A tryptophan in a helix near the C-terminus is the most distinctive residue of this site, with a stretch of leucines and methionines beside it and charged side chains around the rim. The target is an HTH hxlR-type domain-containing protein, and the binder is a helical minibinder of 73 residues. All structures and effects on binding described here are computed, and none is measured.

Target: MTECVPSHTPLEETGFGYTLSLINGKYKMIIMYWLYEKNVMRFNEMQRCIGNISFRTLSNTLKELERDKLIIRKEYPQIPPKVEYRLSERGQSLIPLLDMMCDWGERNMNS

Starting binder: SDEAERILDAHIEAMSKLAESGSPEGKREAFAVMWAAVVHIADVGEKNPELGKRLMRRMMDAMKEVDRKQRES

Here is the predicted structure of the unmutated complex.
């Protein structure tokens, strides 16, 4: 029962991988906008602000953003532990591009 | 050298073609390609901030061009 991954065209990822990317891409932009607005946020605060998002989806999306170096996760070794998220310098610099993507998405994906 | 710019060019070309398809699926795929380009720009900028800035400008210009063409059709 191995997942079938299409392997064609060198410039494209698999169709399955692209589909998953589409789903997560929306939340990546939403998270970056909330961090841009609020500057620093904790996990539960983000989950409340975004709403309708599962713990697992938010956790995985944050890991992806951190892996891509668009956000910074800072853990304070105290009891109980405090974990904060903020946009990296690179993430902040990409906000104008994300604005254009949002405008494009509203014109093209909702109609 | 020009590898990073060639990769961005490929993303821009794919984005434009998918957006021109007009289908909901094509537009969703174009959006996914846009995000892939953002990741690429971030990766390049980590290693070479000046090149990252240039690629970002090119992507913003490309998105403006896609919007312009859609208004003309």

The binder's second and third helices supply most of the contacts, and its first helix reaches the target's tryptophan, Trp104. Each step makes swaps in the reference, the best design so far, which is initially the starting binder. Swapped residues always belong to the binder, and the partners they touch belong to the target.

The first step, V66T, changes a third-helix valine that rests against the target's Trp104. The swap seems inconsequential for predicted binding, and the reference stands. Threonine only grazes the ring, so this contact probably contributes little.

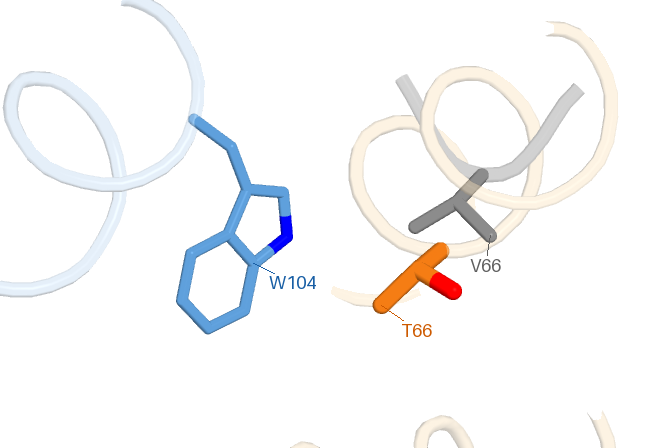
V66T beside the target's Trp104, with the old side chain in gray, the new one in orange and target residues in blue. Throughout, dashed lines are the polar contacts of just the one model drawn; the text counts only contacts that most of the models share.

V33L+M56F enlarges a second-helix valine lying against the target's Tyr18 and a third-helix methionine lying against Leu94. Predicted association is disfavored relative to the reference. The variant has no reliable placement on the target; either larger residue might crowd the interface.

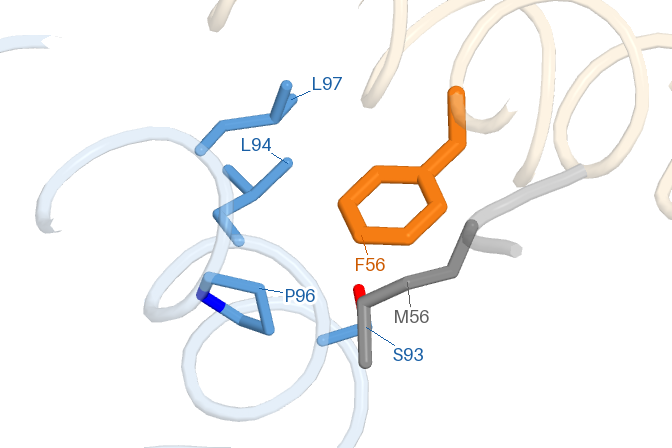
M56F with the target's Ser93, Leu94, Pro96 and Leu97.

In V38S+M59F, the second-helix valine contacts the target's Leu94 and Leu97, and the third-helix methionine contacts Leu97. With both applied, predicted binding stays about flat, and neither is kept. Ser38 retains only Leu94, while Phe59 still covers Leu97. The binder's Asp43 gains a salt bridge to the target's Arg90 as Glu46 loses one to Lys69, so gains and losses may cancel.

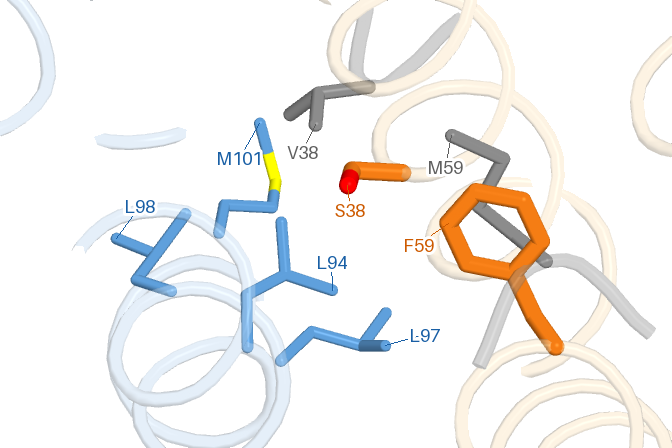
V38S+M59F with the target's Leu94, Leu97, Leu98 and Met101.

V38F+E46W puts aromatic rings in place of that same valine and of the second-helix glutamate paired with the target's Lys69. The binder is predicted to bind less avidly. No dependable complex emerges, which could reflect excess bulk among the leucines, the missing charge, or both.

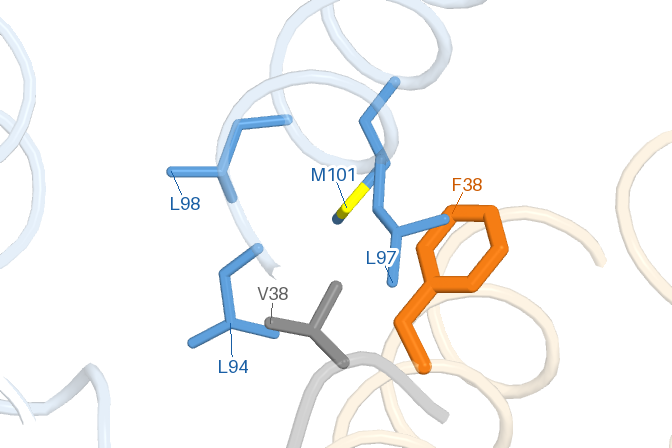
V38F with the target's Leu94, Leu97, Leu98 and Met101.

A30I+V39T alters two second-helix residues, an alanine against the target's Trp104 and a valine that brushes Asp68. The predicted affinity trails that of the reference. The binding mode becomes uncertain. Isoleucine may not fit where a methyl group meets the ring, though the threonine could also be responsible.

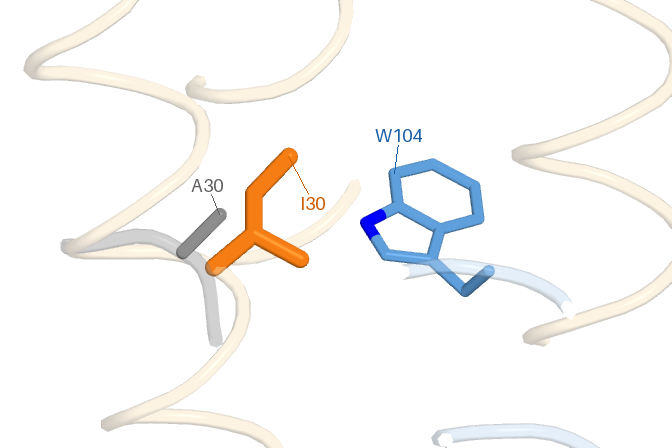
A30I beside the target's Trp104.

F31L+I41L+A42K also falls in the second helix. Phe31 nestles among the target's Met29, Met101, Trp104 and Met109, while Ile41 skims Leu97 and Ala42 skims Leu70, Arg90 and Leu94. Given these swaps, the binder is expected to bind worse. It finds no convincing position, and both the lost ring and a lysine near the target's arginine are plausible causes.

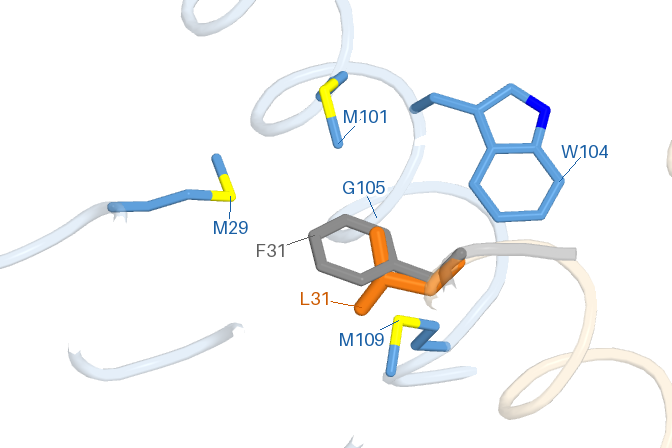
F31L, laid onto the earlier design's pose, with the target's Met29, Met101, Trp104 and Met109.

I41M+E46R replaces the isoleucine near the target's Leu97 and the glutamate paired with Lys69. The combination appears unfavorable to predicted binding. The complex is poorly defined. Charge reversal beside the target's Lys69 and Arg90 should be repulsive, but its effect cannot be separated from the methionine's.

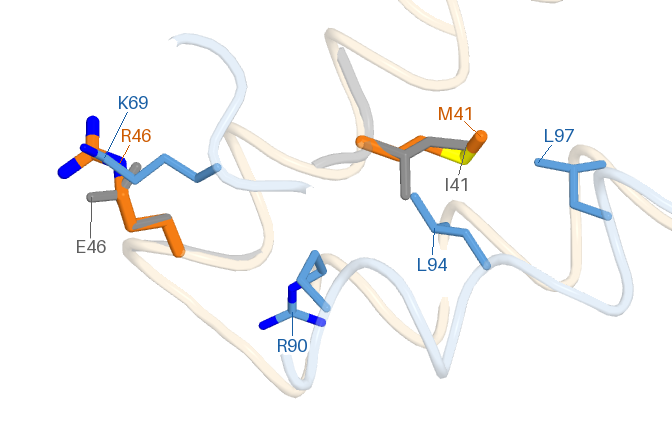
I41M+E46R, laid onto the earlier design's pose, with the target's Lys69, Arg90, Leu94 and Leu97.

A19P+M56G+M60N changes a first-helix alanine touching the target's Trp104, the methionine on Leu94, and a third-helix methionine on Leu97 and Met100. Modelled association is weaker than for the reference. No trustworthy arrangement is found. Proline and glycine tend to destabilize helices and asparagine removes nonpolar surface, so any of them could contribute.

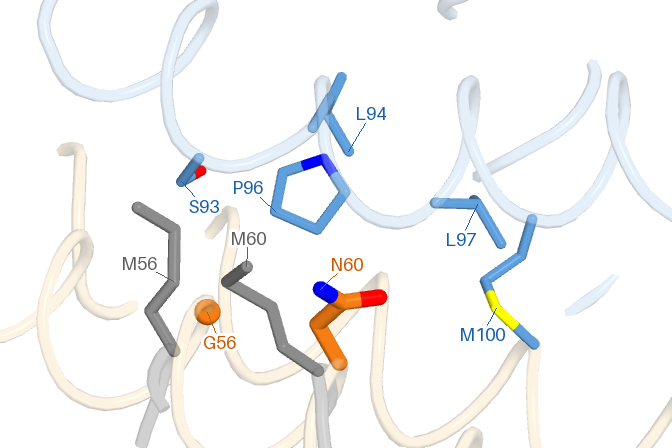
M56G+M60N with the target's Ser93, Leu94, Pro96, Leu97 and Met100.

D43S removes a second-helix charge that has no consistent partner on the target. With this swap, predicted binding rises sharply, and the variant becomes the reference. Serine has no regular partner either, but the binder's Met56 now reaches the target's Pro96, and Glu46 trades its Lys69 salt bridge for one with Arg90. Removing an acid near the target's Asp68 may let the helix settle better, although the contacts do not establish this.

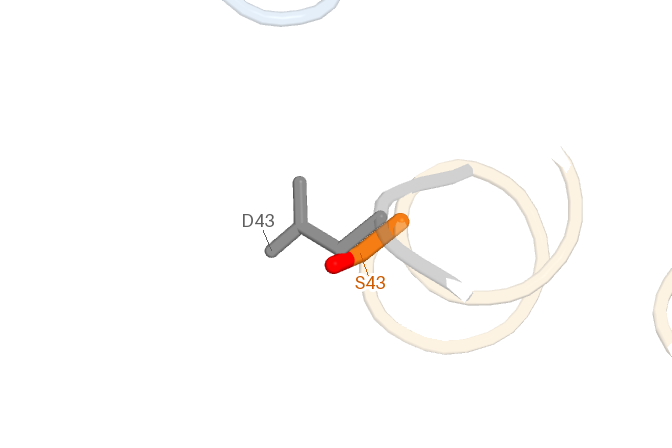
D43S, with no target residue close enough to be drawn.

A42L+E46A+Q70Y changes the alanine near the target's Leu70, Arg90 and Leu94, the glutamate now paired with Arg90, and a third-helix glutamine that hydrogen-bonds to Trp104 and Asn108. The binder is predicted to bind far less avidly. Its placement is unresolved, perhaps because polar links at both ends of the site are disturbed while bulk is added at position 42.

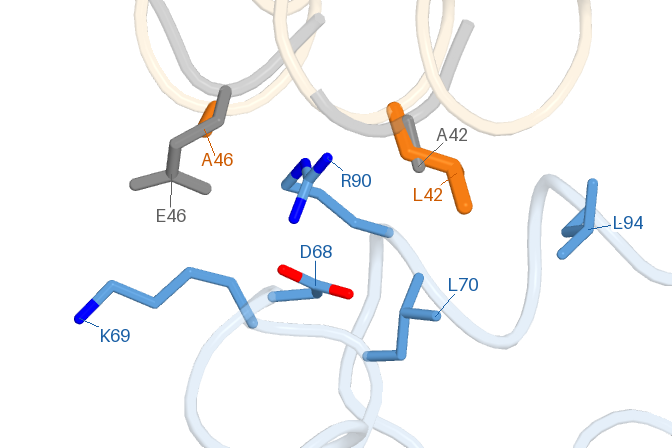
A42L+E46A with the target's Asp68, Lys69, Leu70, Arg90 and Leu94.

E29L+E46D+N48D shortens the acid paired with the target's Arg90 and changes second-helix Glu29 and loop residue Asn48, both without lasting contacts in this reference. The computed affinity falls below the reference's. Leu29 meets the target's Tyr18, Asp48 stays free, and Asp46 pairs with Lys69 instead of Arg90, while the binder's Met60 loses Pro96. The shorter acid may shift the helices, but it is not tested alone.

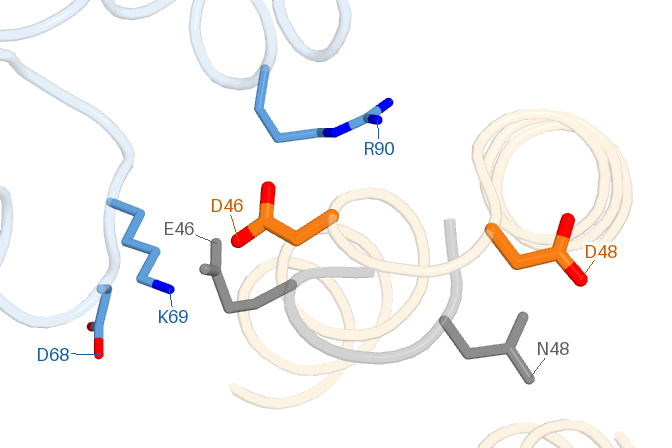
E46D+N48D with the target's Asp68, Lys69 and Arg90.

A19V+S21E+N48D enlarges the first-helix alanine, now only grazing the target's Trp104, and adds acids at two positions without regular partners. The binder will likely bind better in the model, and all three swaps enter the reference. Val19 sits against Trp104, and elsewhere the binder's Trp35 gains the target's Met32 and Ile41 gains Leu94. Neither acid finds a partner, so fuller coverage of the tryptophan is an attractive but unproven explanation.

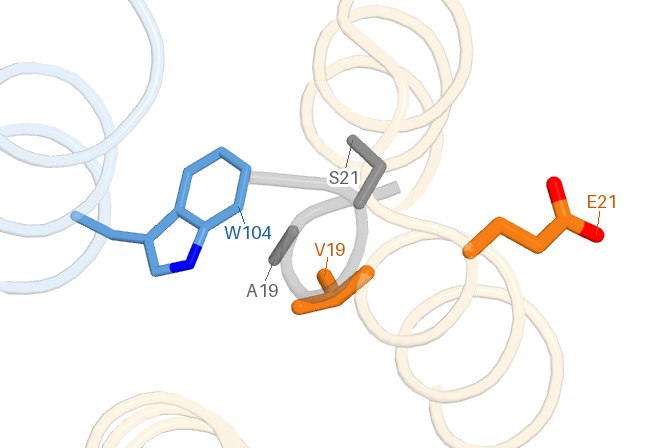
A19V+S21E with the target's Trp104.

F31V+G45E+D67K changes the phenylalanine among the target's methionines, a second-helix glycine whose backbone hydrogen-bonds to Arg90, and a third-helix aspartate paired with Arg107. The set appears highly unfavorable to predicted binding. No clear binding mode survives. Valine probably underfills the pocket, glutamate may crowd the backbone contact, and lysine would face a like charge.

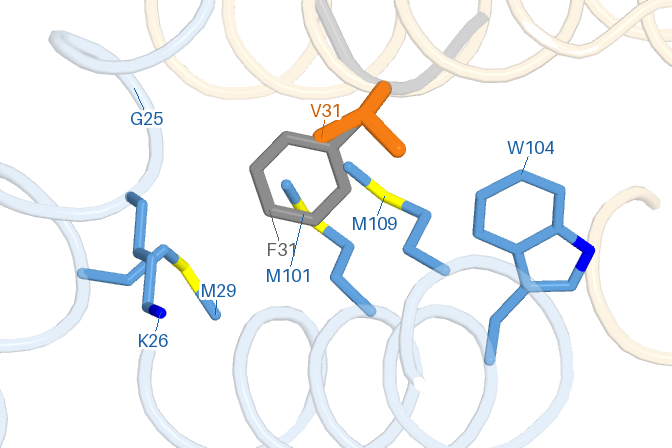
F31V, laid onto the earlier design's pose, with the target's Met29, Met101, Trp104 and Met109.

F31L alone replaces the ring held by the target's Met29, Met101, Trp104 and Met109. Predicted association is strongly disfavored relative to the reference. Leucine keeps only Met29, and the binder's Val39 and Ile41 lose the target's Asp68 and Leu94. The pocket seems to need the reach and flat face of a ring, consistent with both earlier combinations that removed it.

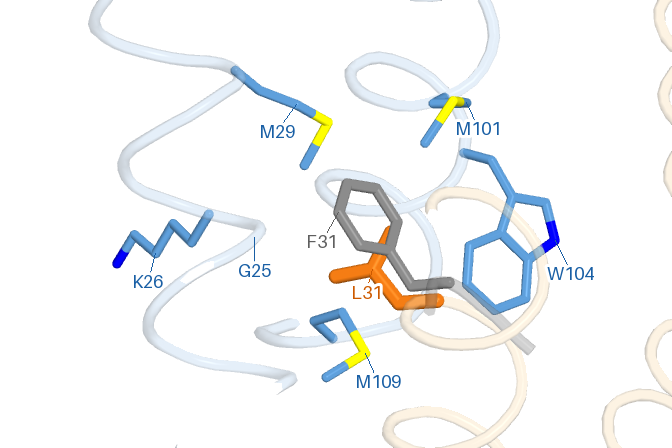
F31L with the target's Met29, Met101, Trp104 and Met109.

E29M+M56A replaces the unpartnered glutamate and trims the methionine that now spans the target's Ser93, Leu94, Pro96 and Leu97. With both applied, predicted binding goes up, and this becomes the reference. The binder's new Met29 makes no persistent contact, and Ala56 just reaches Leu94. The contacts do not explain the gain; alanine may relieve crowding while preserving the helix, or losing the charge may help.

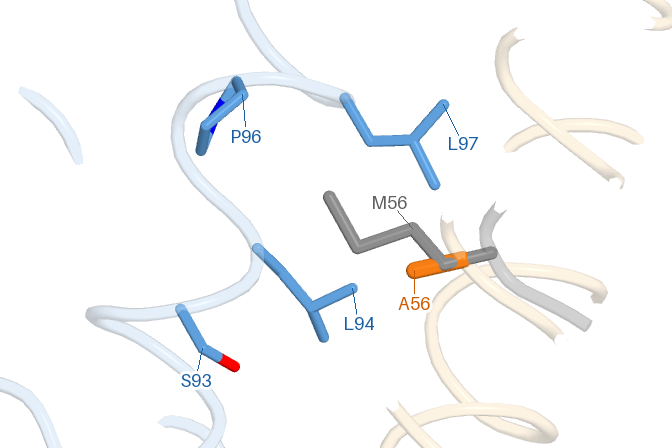
M56A with the target's Ser93, Leu94, Pro96 and Leu97.

I41M alone replaces the branched side chain now resting on the target's Leu94. The binder is expected to bind much less avidly. Methionine touches both Leu94 and Leu97, and the binder's Ala42 gains Leu70, so lost contact does not account for the drop. Isoleucine's more rigid shape may suit the binder's own packing better.

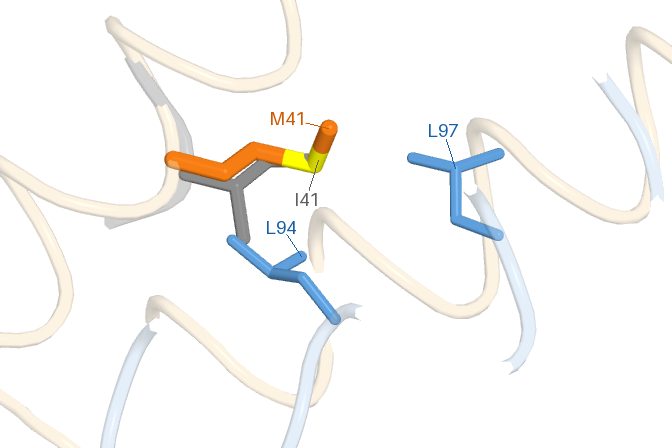
I41M with the target's Leu94 and Leu97.

K27N+A30M+E46Q changes a second-helix lysine lying along the target's Trp104 and Asn108, the alanine beside Trp104, and the glutamate paired with Arg90. The predicted affinity trails the reference's by a wide margin. The variant cannot be placed with confidence. Reduced reach at 27, crowding at 30 and the neutralized charge at 46 are all candidates.

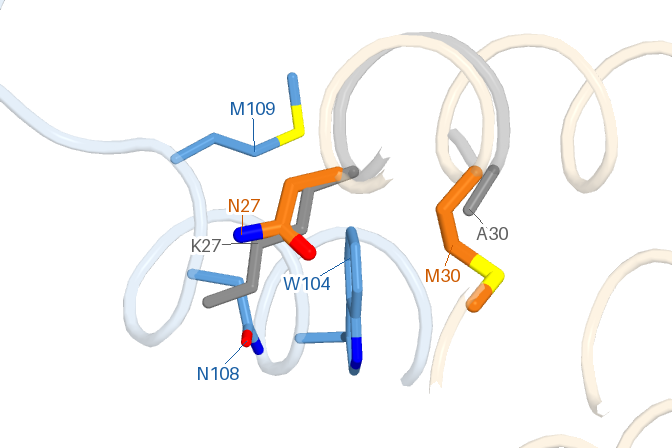
K27N+A30M, laid onto the earlier design's pose, with the target's Trp104, Asn108 and Met109.

K27E+A56Q reverses the charge of that lysine and lengthens the alanine next to the target's Leu94. Given this pair, the binder is predicted to bind worse, so the reference stands. Glu27 keeps both partners, while Gln56 touches Leu94 and hydrogen-bonds to the backbone of the target's Ser93. The contacts leave the loss unexplained, though the reversed charge or renewed bulk at 56 could be costly.

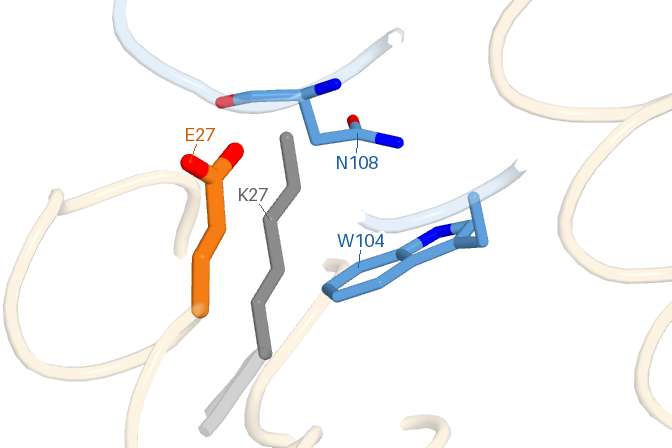
K27E with the target's Trp104 and Asn108.

The best design carries A19V+S21E+E29M+D43S+N48D+M56A. It has a confidently modelled interface and is predicted to bind far better than the starting binder.

Final binder: SDEAERILDAHIEAMSKLVEEGSPEGKRMAFAVMWAAVVHIASVGEKDPELGKRLARRMMDAMKEVDRKQRES

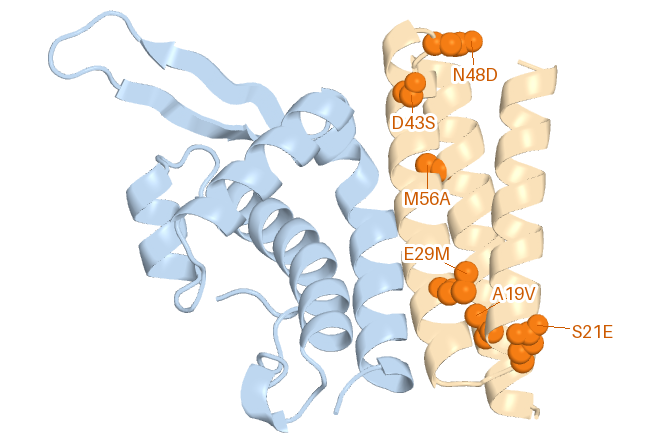
The final complex, with the target in pale blue, the binder in pale orange and side chains that differ from the start as orange spheres.

The predictions favor a binder that surrounds the target's Trp104 and fills the neighboring methionine pocket with an aromatic ring, as Phe31 does. The binder's Val19, Lys27, Met34 and Met63 also cover the tryptophan. Trp35 occupies the patch around the target's Lys28, Met29, Leu65, Leu70 and Leu98, although it is never varied. Val38, Ile41, Met59 and Met60 line the nonpolar face from the target's Leu94 to Met101, with isoleucine clearly preferred over methionine at 41.

At the rim, the favored design pairs its Glu46 with the target's Arg90 and its Asp67 with Arg107, while Gln70 hydrogen-bonds to Trp104 and Asn108. Serine is strongly favored over aspartate at binder position 43, despite making no steady contact. The predictions argue against shrinking Phe31 and, more tentatively because these swaps come in combinations, against replacing Glu46 or Lys27 and adding bulk at binder positions 30, 38, 42 and 56. Extra contacts alone do not ensure better predicted binding at this site.